Substitutions in a minibinder against a DUF1934 protein

The target was a DUF1934 domain-containing protein from Eubacteriales.

Target sequence: MTKDVLISISGLQFEINEDEAIEVISVGDYHYRNEKHYILYEDVVPDENGKDELTKNMIKVGNNIVEITKKGANNVHMVFELGKKNMTLYNTPIGALMIGLNTTSLVVKESEEELLINIEYSLDINYSHVSDCAITIKVKNR

Starting minibinder: GIIRDSMKVRLRDDEGYIRDFLVTLTDDGFSVELLSSEVELSEAELRENKAIAYFLFQQRQYFRNN

Predicted structure:
């Protein structure tokens, strides 16, 4: 993998629409350190007042675990750990939410030119099931 | 304000009852509107469901890439 990469992220809710995932492509930096993959990229997202803010993102890939950290308008730390439920707090203008990520499948395929990550999980919010979901992350040399 | 994006969010409770929300982003901020509900919602339930809808909108790249 080169330092400069293209990152594609697509998500899917199985219960709503199977065919409408739209790929979002970003430019970022790749690092391999301590047997983990680190992907760093930035995007622009609205804050709670509708003002666009720069968000700094990190995807950290380890053995049977993927962490997504977003710092900016909305701070997020999502942990996808195969066969486990991970909880995180998410603040909204209307109240805080307890987010539960129940990871049921996590497949990481790596080569010299590409890193492919497929995550399937069940989303709980405040201890109630919301949806079954999938995330596909593709990281390619640039 | 000018509408920049919107997303319809469908939530289902443990009994299977549906409520639909519309999250709208304008240049002035967000609004979350209840469109319909199959059951009566308390004020606390409504507030919680609106917060959930806001979350799903803000993290929509993980749910439908928009």
């Amino acid at each position: 993998m080169t330092k400069d990469v293209l990152i594609s992220i697509s998500g899917l809710q199985f219960e709503i629409n199977e065919d409408e995932a739209i790929e979002v492509i970003s430019v970022g930096d790749y690092h391999y350190r301590n047997e983990k993959h680190y992907i760093l990229y930035e995007d622009v997202v609205p804050d709670e007042n509708g003002k666009d803010e720069l968000t700094k993102n990190m995807i950290k890939v380890g053995n049977n675990i993927v962490e997504i950290t977003k710092k900016g308008a909305n701070n997020v730390h999502m942990v996808f750990e195969l066969g486990k439920k991970n909880m995180t707090l998410y603040n909204t203008p209307i109240g805080a939410l307890m987010i539960g990520l129940n990871t049921t499948s996590l497949v990481v395929k790596e080569s010299e030119e590409e890193l492919l990550i497929n995550i399937e999980y069940s989303l709980d919010i405040n201890y109630s099931h919301v949806s079954d979901c999938a995330i596909t992350i593709k990281v390619k040399n640039r | 304000g000018i509408i920049r994006d919107s997303m319809k969010v469908r939530l289902r409770d443990d009994e299977g009852y549906i409520r639909d929300f519309l999250v709208t982003l304008t240049d002035d901020g967000f609004s979350v509107e209840l469109l319909s509900s199959e059951v009566e919602l308390s004020e606390a339930e409504l507030r919680e469901n609106k917060a959930i809808a806001y979350f799903l909108f803000q993290q929509r790249q993980y749910f439908r890439n928009n």

All structures and outcomes here were computed, not measured.

The first candidate, R4K+E48D+F55K, made predicted binding far weaker. In the starting binder, R4 formed a salt bridge with target D52, E48 hydrogen-bonded to target N126, and F55 sat among target Y90, L97, I99 and I125. The variant could not be placed reliably on the target. Burying a lysine in that hydrophobic patch was a likely cause, although the substitutions were not tested separately. The starting sequence remained the working design.

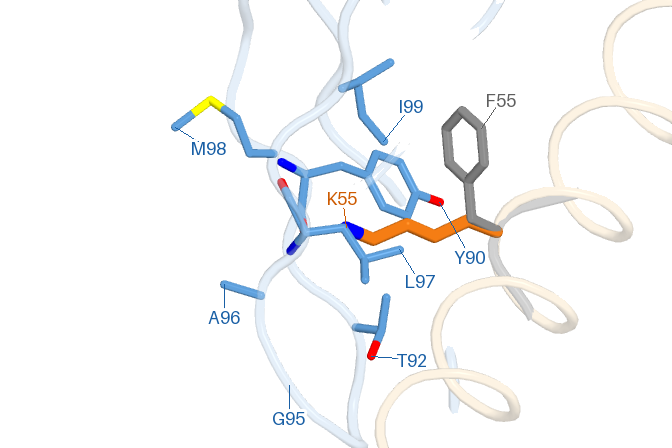
F55K, with the variant laid onto the earlier pose, showing the old side chain in gray, the new in orange and target residues such as Y90, L97 and I99 in blue. Throughout, dashed lines are the polar contacts of just the one model drawn; the text counts only contacts that most of the models share.

For F63I, the computed binding was essentially unaltered. On the binder's helix, F63 had only grazed target G11, whereas isoleucine rested against target L12 and I22. The new nonpolar contacts brought no net gain, and phenylalanine stayed.

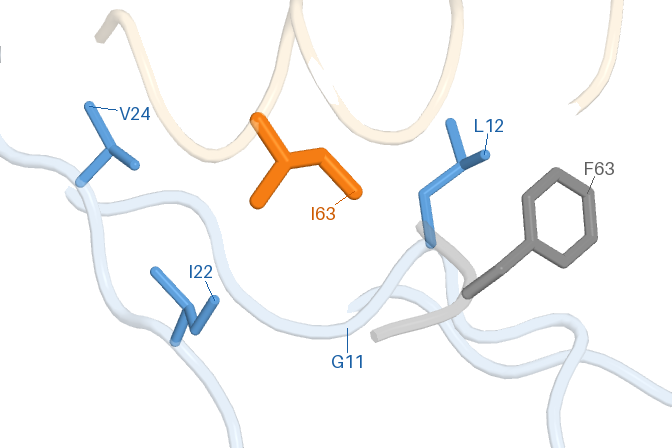
F63I near target G11, L12 and I22, with the old binder laid onto the new pose.

The F55V+F63Y+N65I variant showed reduced predicted binding. The pose shifted, and V55 gained target F14 but lost I99 and I125. Y63 met target Q13, I22 and V24, while I65 found no lasting partner. Valine may have been too small for the patch that F55 had filled.

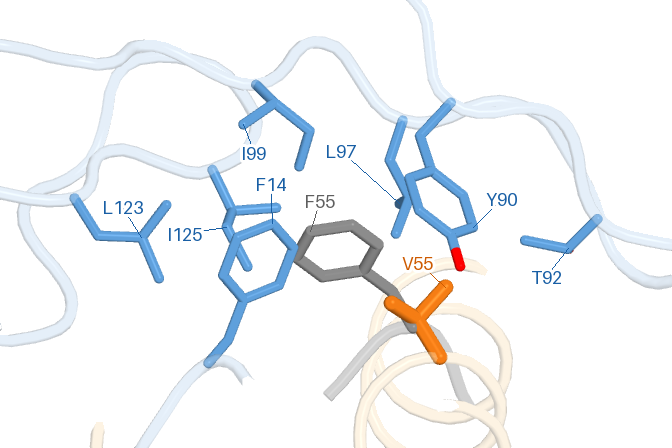
F55V among target F14, Y90, L97, I99 and I125.

Computationally, the binder carrying L56F bound more favorably than the working design. This helix leucine had scarcely reached target L123 and V130, but phenylalanine settled against both. The larger ring probably filled hydrophobic space that leucine had left open. L56F was carried forward.

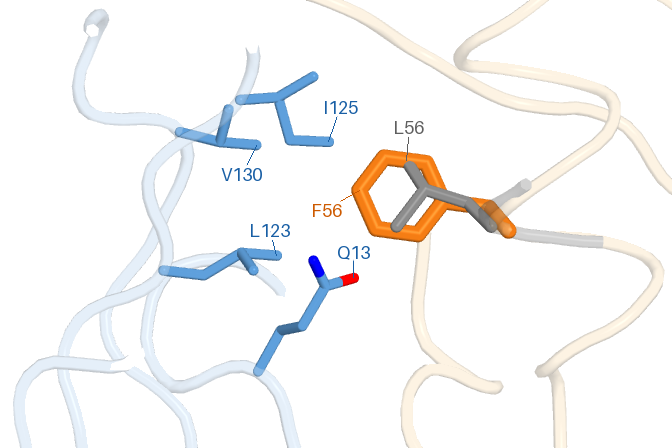
L56F beside target Q13, L123, I125 and V130.

With F30Y+I52K+N66Q, interaction with the target was predicted to be disfavored. Y30, on the binder's third strand, hydrogen-bonded to the backbone of target P46, while binder Q58 lost its bond there. I52 had touched target L97 and I125, but K52 kept only I125, and Q66 made only glancing contacts. A charge beside the hydrophobic patch was a plausible liability.

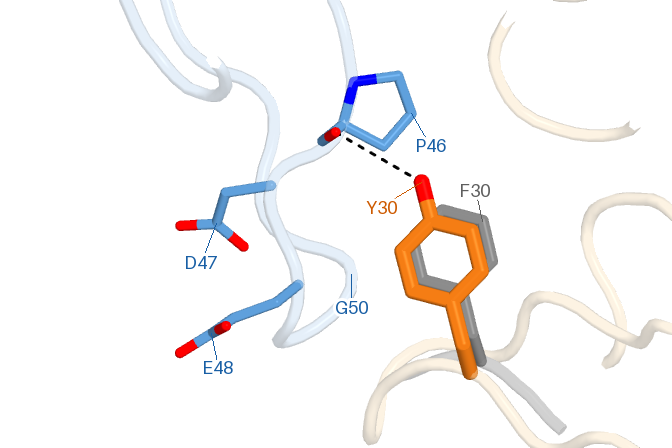
F30Y beside target P46, D47 and E48.

N65V, when placed in the working design, left predicted binding about where it was. Near the binder's C-terminus, N65 had no steady partner at this stage, and valine merely brushed target L12, Q13 and E20. Neither side chain appeared to contribute much.

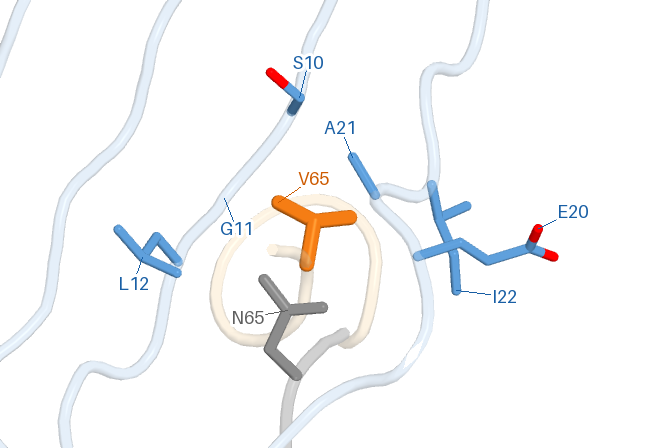
N65V near target L12 and E20, with the old binder laid onto the new pose.

F63E made predicted binding weaker. In the working design, F63 now lay against target Q13, L123 and C133. Glutamate hydrogen-bonded to the backbone of target L12 and Q13 but gave up L123 and C133. The polar bonds apparently did not repay the lost hydrophobic packing and the cost of taking a carboxylate out of water.

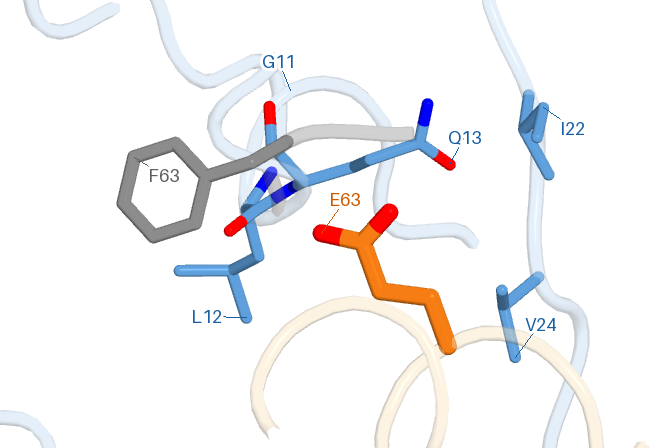
F63E near target L12, Q13 and V24, with the old binder laid onto the new pose.

Much weaker binding was computed for F30H+R47A+Y54T. F30 had rested on target P46 and E48, R47 had bonded to the backbone of target I94, and Y54 had covered target T92 and P93. No dependable pose emerged for the variant. Replacing two large aromatic side chains at once may have removed too much packing surface.

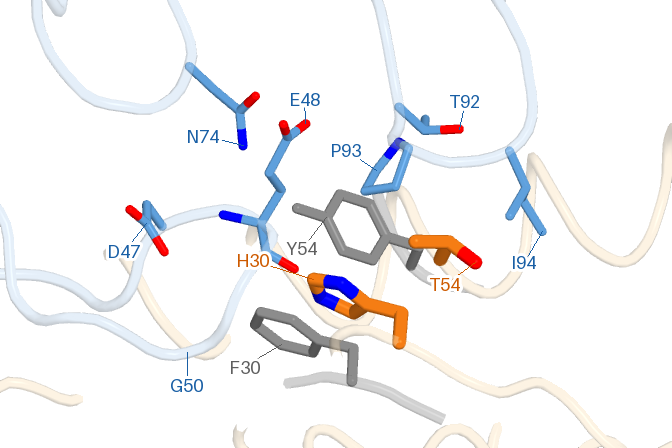
Y54T and F30H with target D47, E48, T92 and P93.

The Y62F variant showed improved predicted binding. Both rings, late in the binder's helix, contacted target I9, I68, K70, M78 and I135, so the contacts alone did not explain the gain. This largely nonpolar pocket presumably favored a ring with no hydroxyl to bury. Y62F joined the working design.

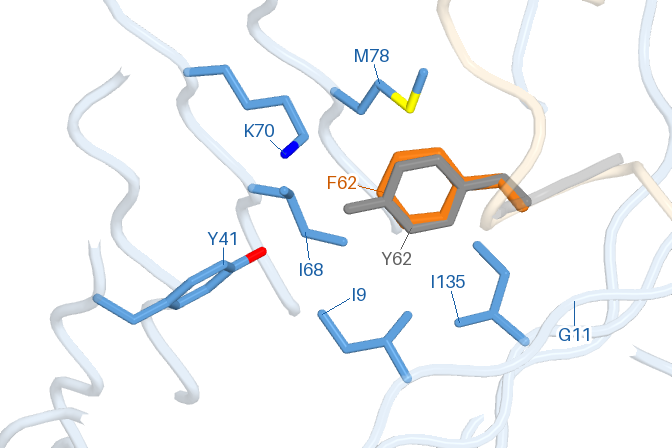
Y62F among target I9, I68, K70, M78 and I135.

In the calculation, the binder carrying T24E+D28N+R47K bound comparably to the working design. Position 24 still had no steady partner, position 28 still skimmed target N49, and K47 leaned more fully on target I94. These seemingly peripheral changes were not retained.

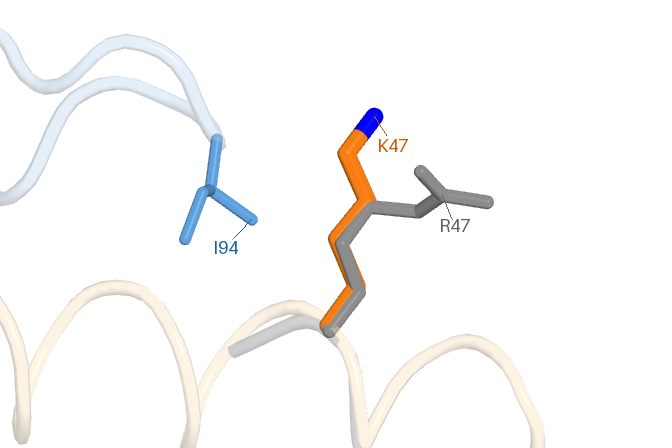
R47K beside target I94.

Under D28Y+R47Y+E48H, the modelled interaction was disfavored. The tyrosines reached target N49 and I94 no better than their predecessors, and H48 preserved the hydrogen bond to target N126. Binder K50 lost its contact with target I94, but the contacts offered no clear culprit.

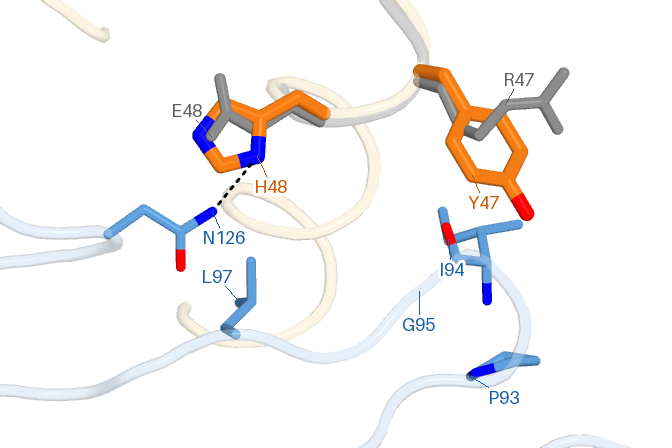
E48H and R47Y near target I94 and N126.

T26D+F30Y+R64G, introduced into the working design, shifted predicted binding favorably. D26, like threonine, hardly touched target G50. Y30 added a hydrogen bond to the backbone of target P46 and packing against target D47. Just past the helix, R64 had leaned on target I22, whereas G64 formed a main-chain hydrogen bond with target G11. Elsewhere, binder Y54 gained a bond to target N74, although binder G29, Q58 and Q61 lost hydrogen bonds. All three substitutions were carried forward. F30Y had also appeared in a poorer candidate, showing why a group's outcome cannot simply be assigned to each member.

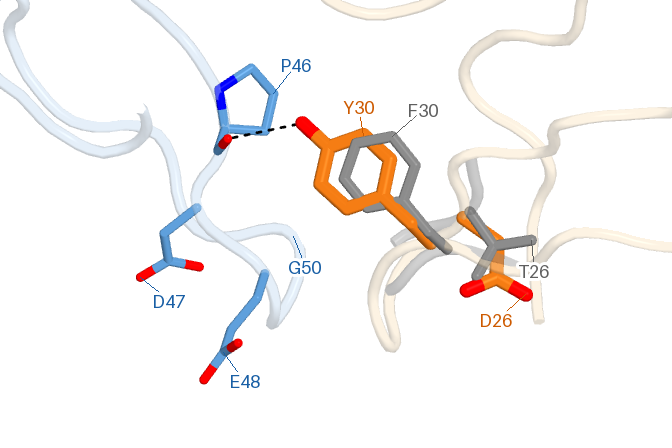
F30Y and T26D near target P46, D47, E48 and G50.

D28E made predicted binding no different. Either acidic residue in this binder loop only skirted target E48, N49 and G50, so the extra length seemed to offer little.

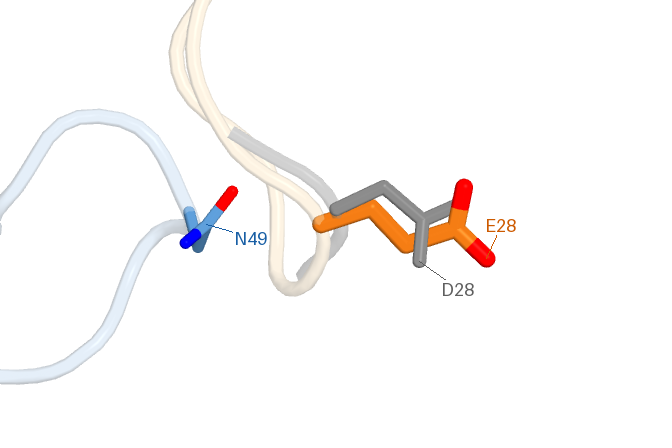
D28E beside target N49.

Weaker binding was computed for G64R. The restored arginine contacted target L12 and bonded to the backbone of target E18 and E20, but the main-chain bond to target G11 disappeared, as did the bond from binder Y54 to target N74. This single reversal showed that G64 mattered in the working design, perhaps because glycine allowed a backbone conformation or close approach that arginine hindered.

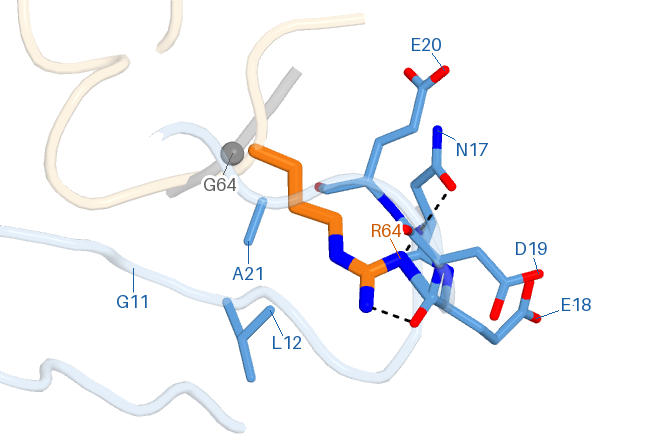
G64R near target G11, L12, E18 and E20.

The Q61V variant showed essentially unchanged predicted binding. Valine kept target I9 and V24 and added S10 and I22, but lost the main-chain bond to target G11. These and neighboring gains and losses may have cancelled.

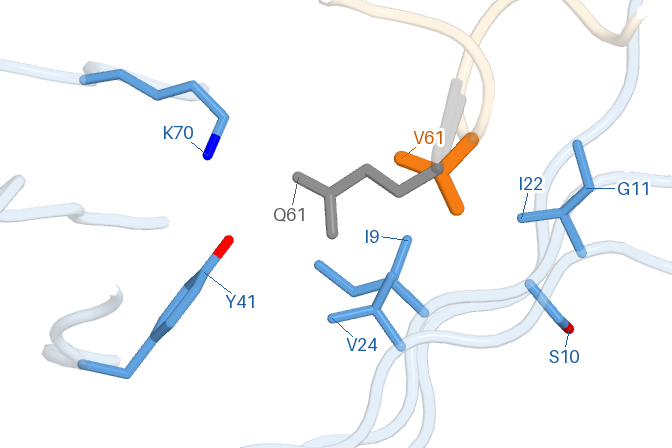
Q61V among target I9, S10, G11, I22 and V24.

As modelled, the binder carrying K50R bound about as well as the working design. Both long, basic side chains lay against target I94, probably through their similar aliphatic stems. Lysine was kept.

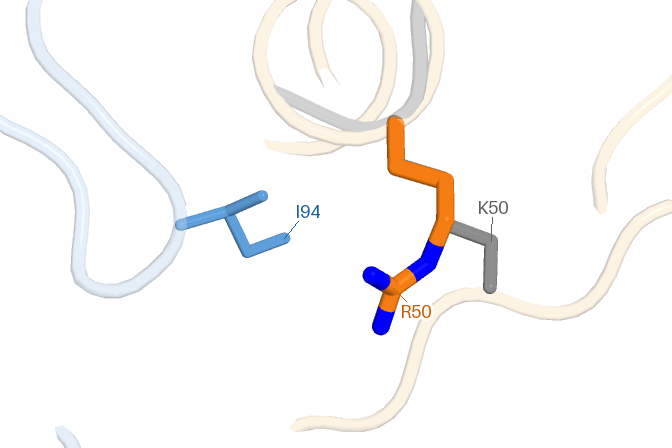
K50R beside target I94.

With L25W+Y54L+Q61S, the predicted interaction was disfavored. L54 lost the hydrogen bond to target N74 and most of the contact with target T92 and P93. W25 spread from target P46 onto D47 and E48, possibly displacing binder Y30, which lost its hold on target P46 and D47. S61 kept the bond to target G11 but no longer reached target I9. Any of these losses could have contributed.

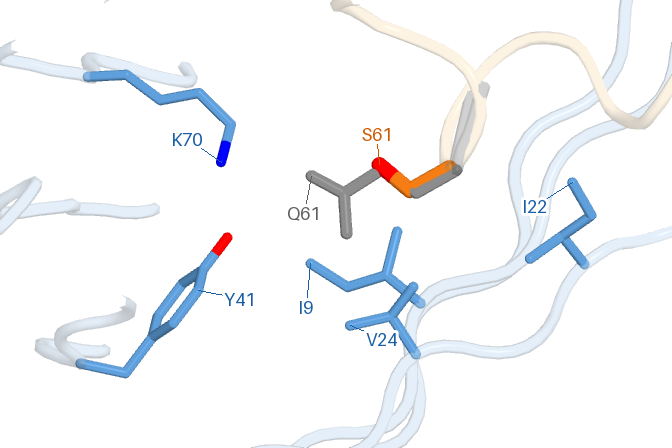
Q61S near target I9, I22 and V24.

D26T+Y30F+F63W, when placed in the working design, shifted computed binding unfavorably. T26 stayed marginal, and F30 lost target P46 while gaining a main-chain bond with target E48. W63 reached further, to target M78 and Y121, but lost the backbone bond to target N17. Either the missing hydroxyl at position 30 or crowding by tryptophan could have been responsible.

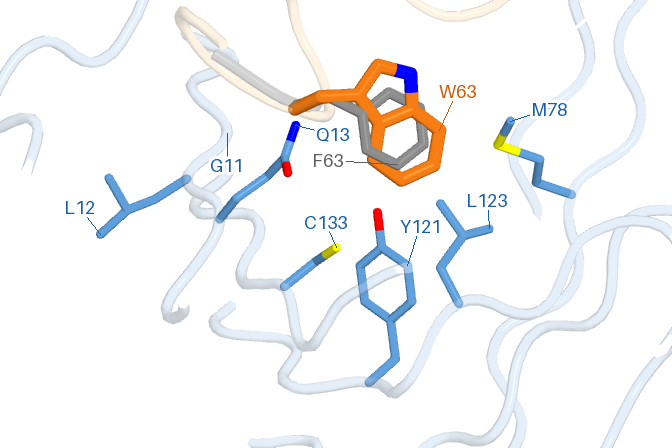
F63W among target Q13, M78, Y121, L123 and C133.

The best design carried T26D+F30Y+L56F+Y62F+R64G. It had a confidently modelled interface and was predicted to bind far better than the starting minibinder.

Final sequence: GIIRDSMKVRLRDDEGYIRDFLVTLDDDGYSVELLSSEVELSEAELRENKAIAYFFFQQRQFFGNN

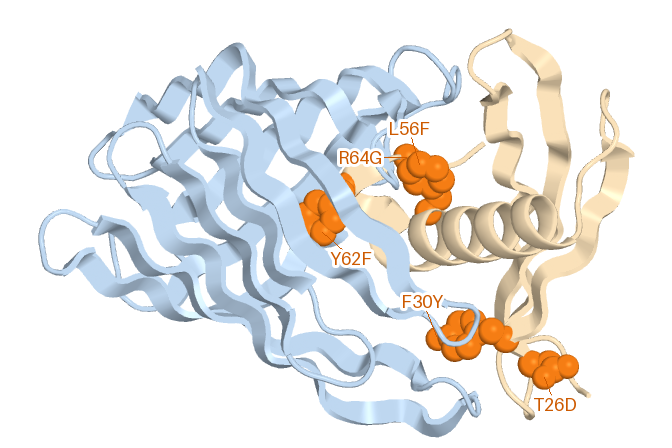
The final complex, with the target in pale blue, the binder in pale orange and the side chains that differ from the start as orange spheres.

The predictions favored a binder helix presenting aromatic rings to the target's hydrophobic strands: F55 against target Y90, L97, I99 and I125, F56 against target L123 and V130, F62 against target I9, I68, M78 and I135, and F63 against target L123 and C133. Single substitutions supported phenylalanine over leucine at 56, over tyrosine at 62 and over glutamate at 63, and glycine over arginine at 64. Grouped changes suggested, less firmly, a nonpolar residue at 52, a large one at 55, and tyrosines at 30 and 54 that could both pack and hydrogen-bond. Binder positions 28, 47 and 50 tolerated conservative changes without benefit. The predictions argued against putting charges into the hydrophobic face, shrinking its aromatic anchors, or assuming that more contacts meant a better design.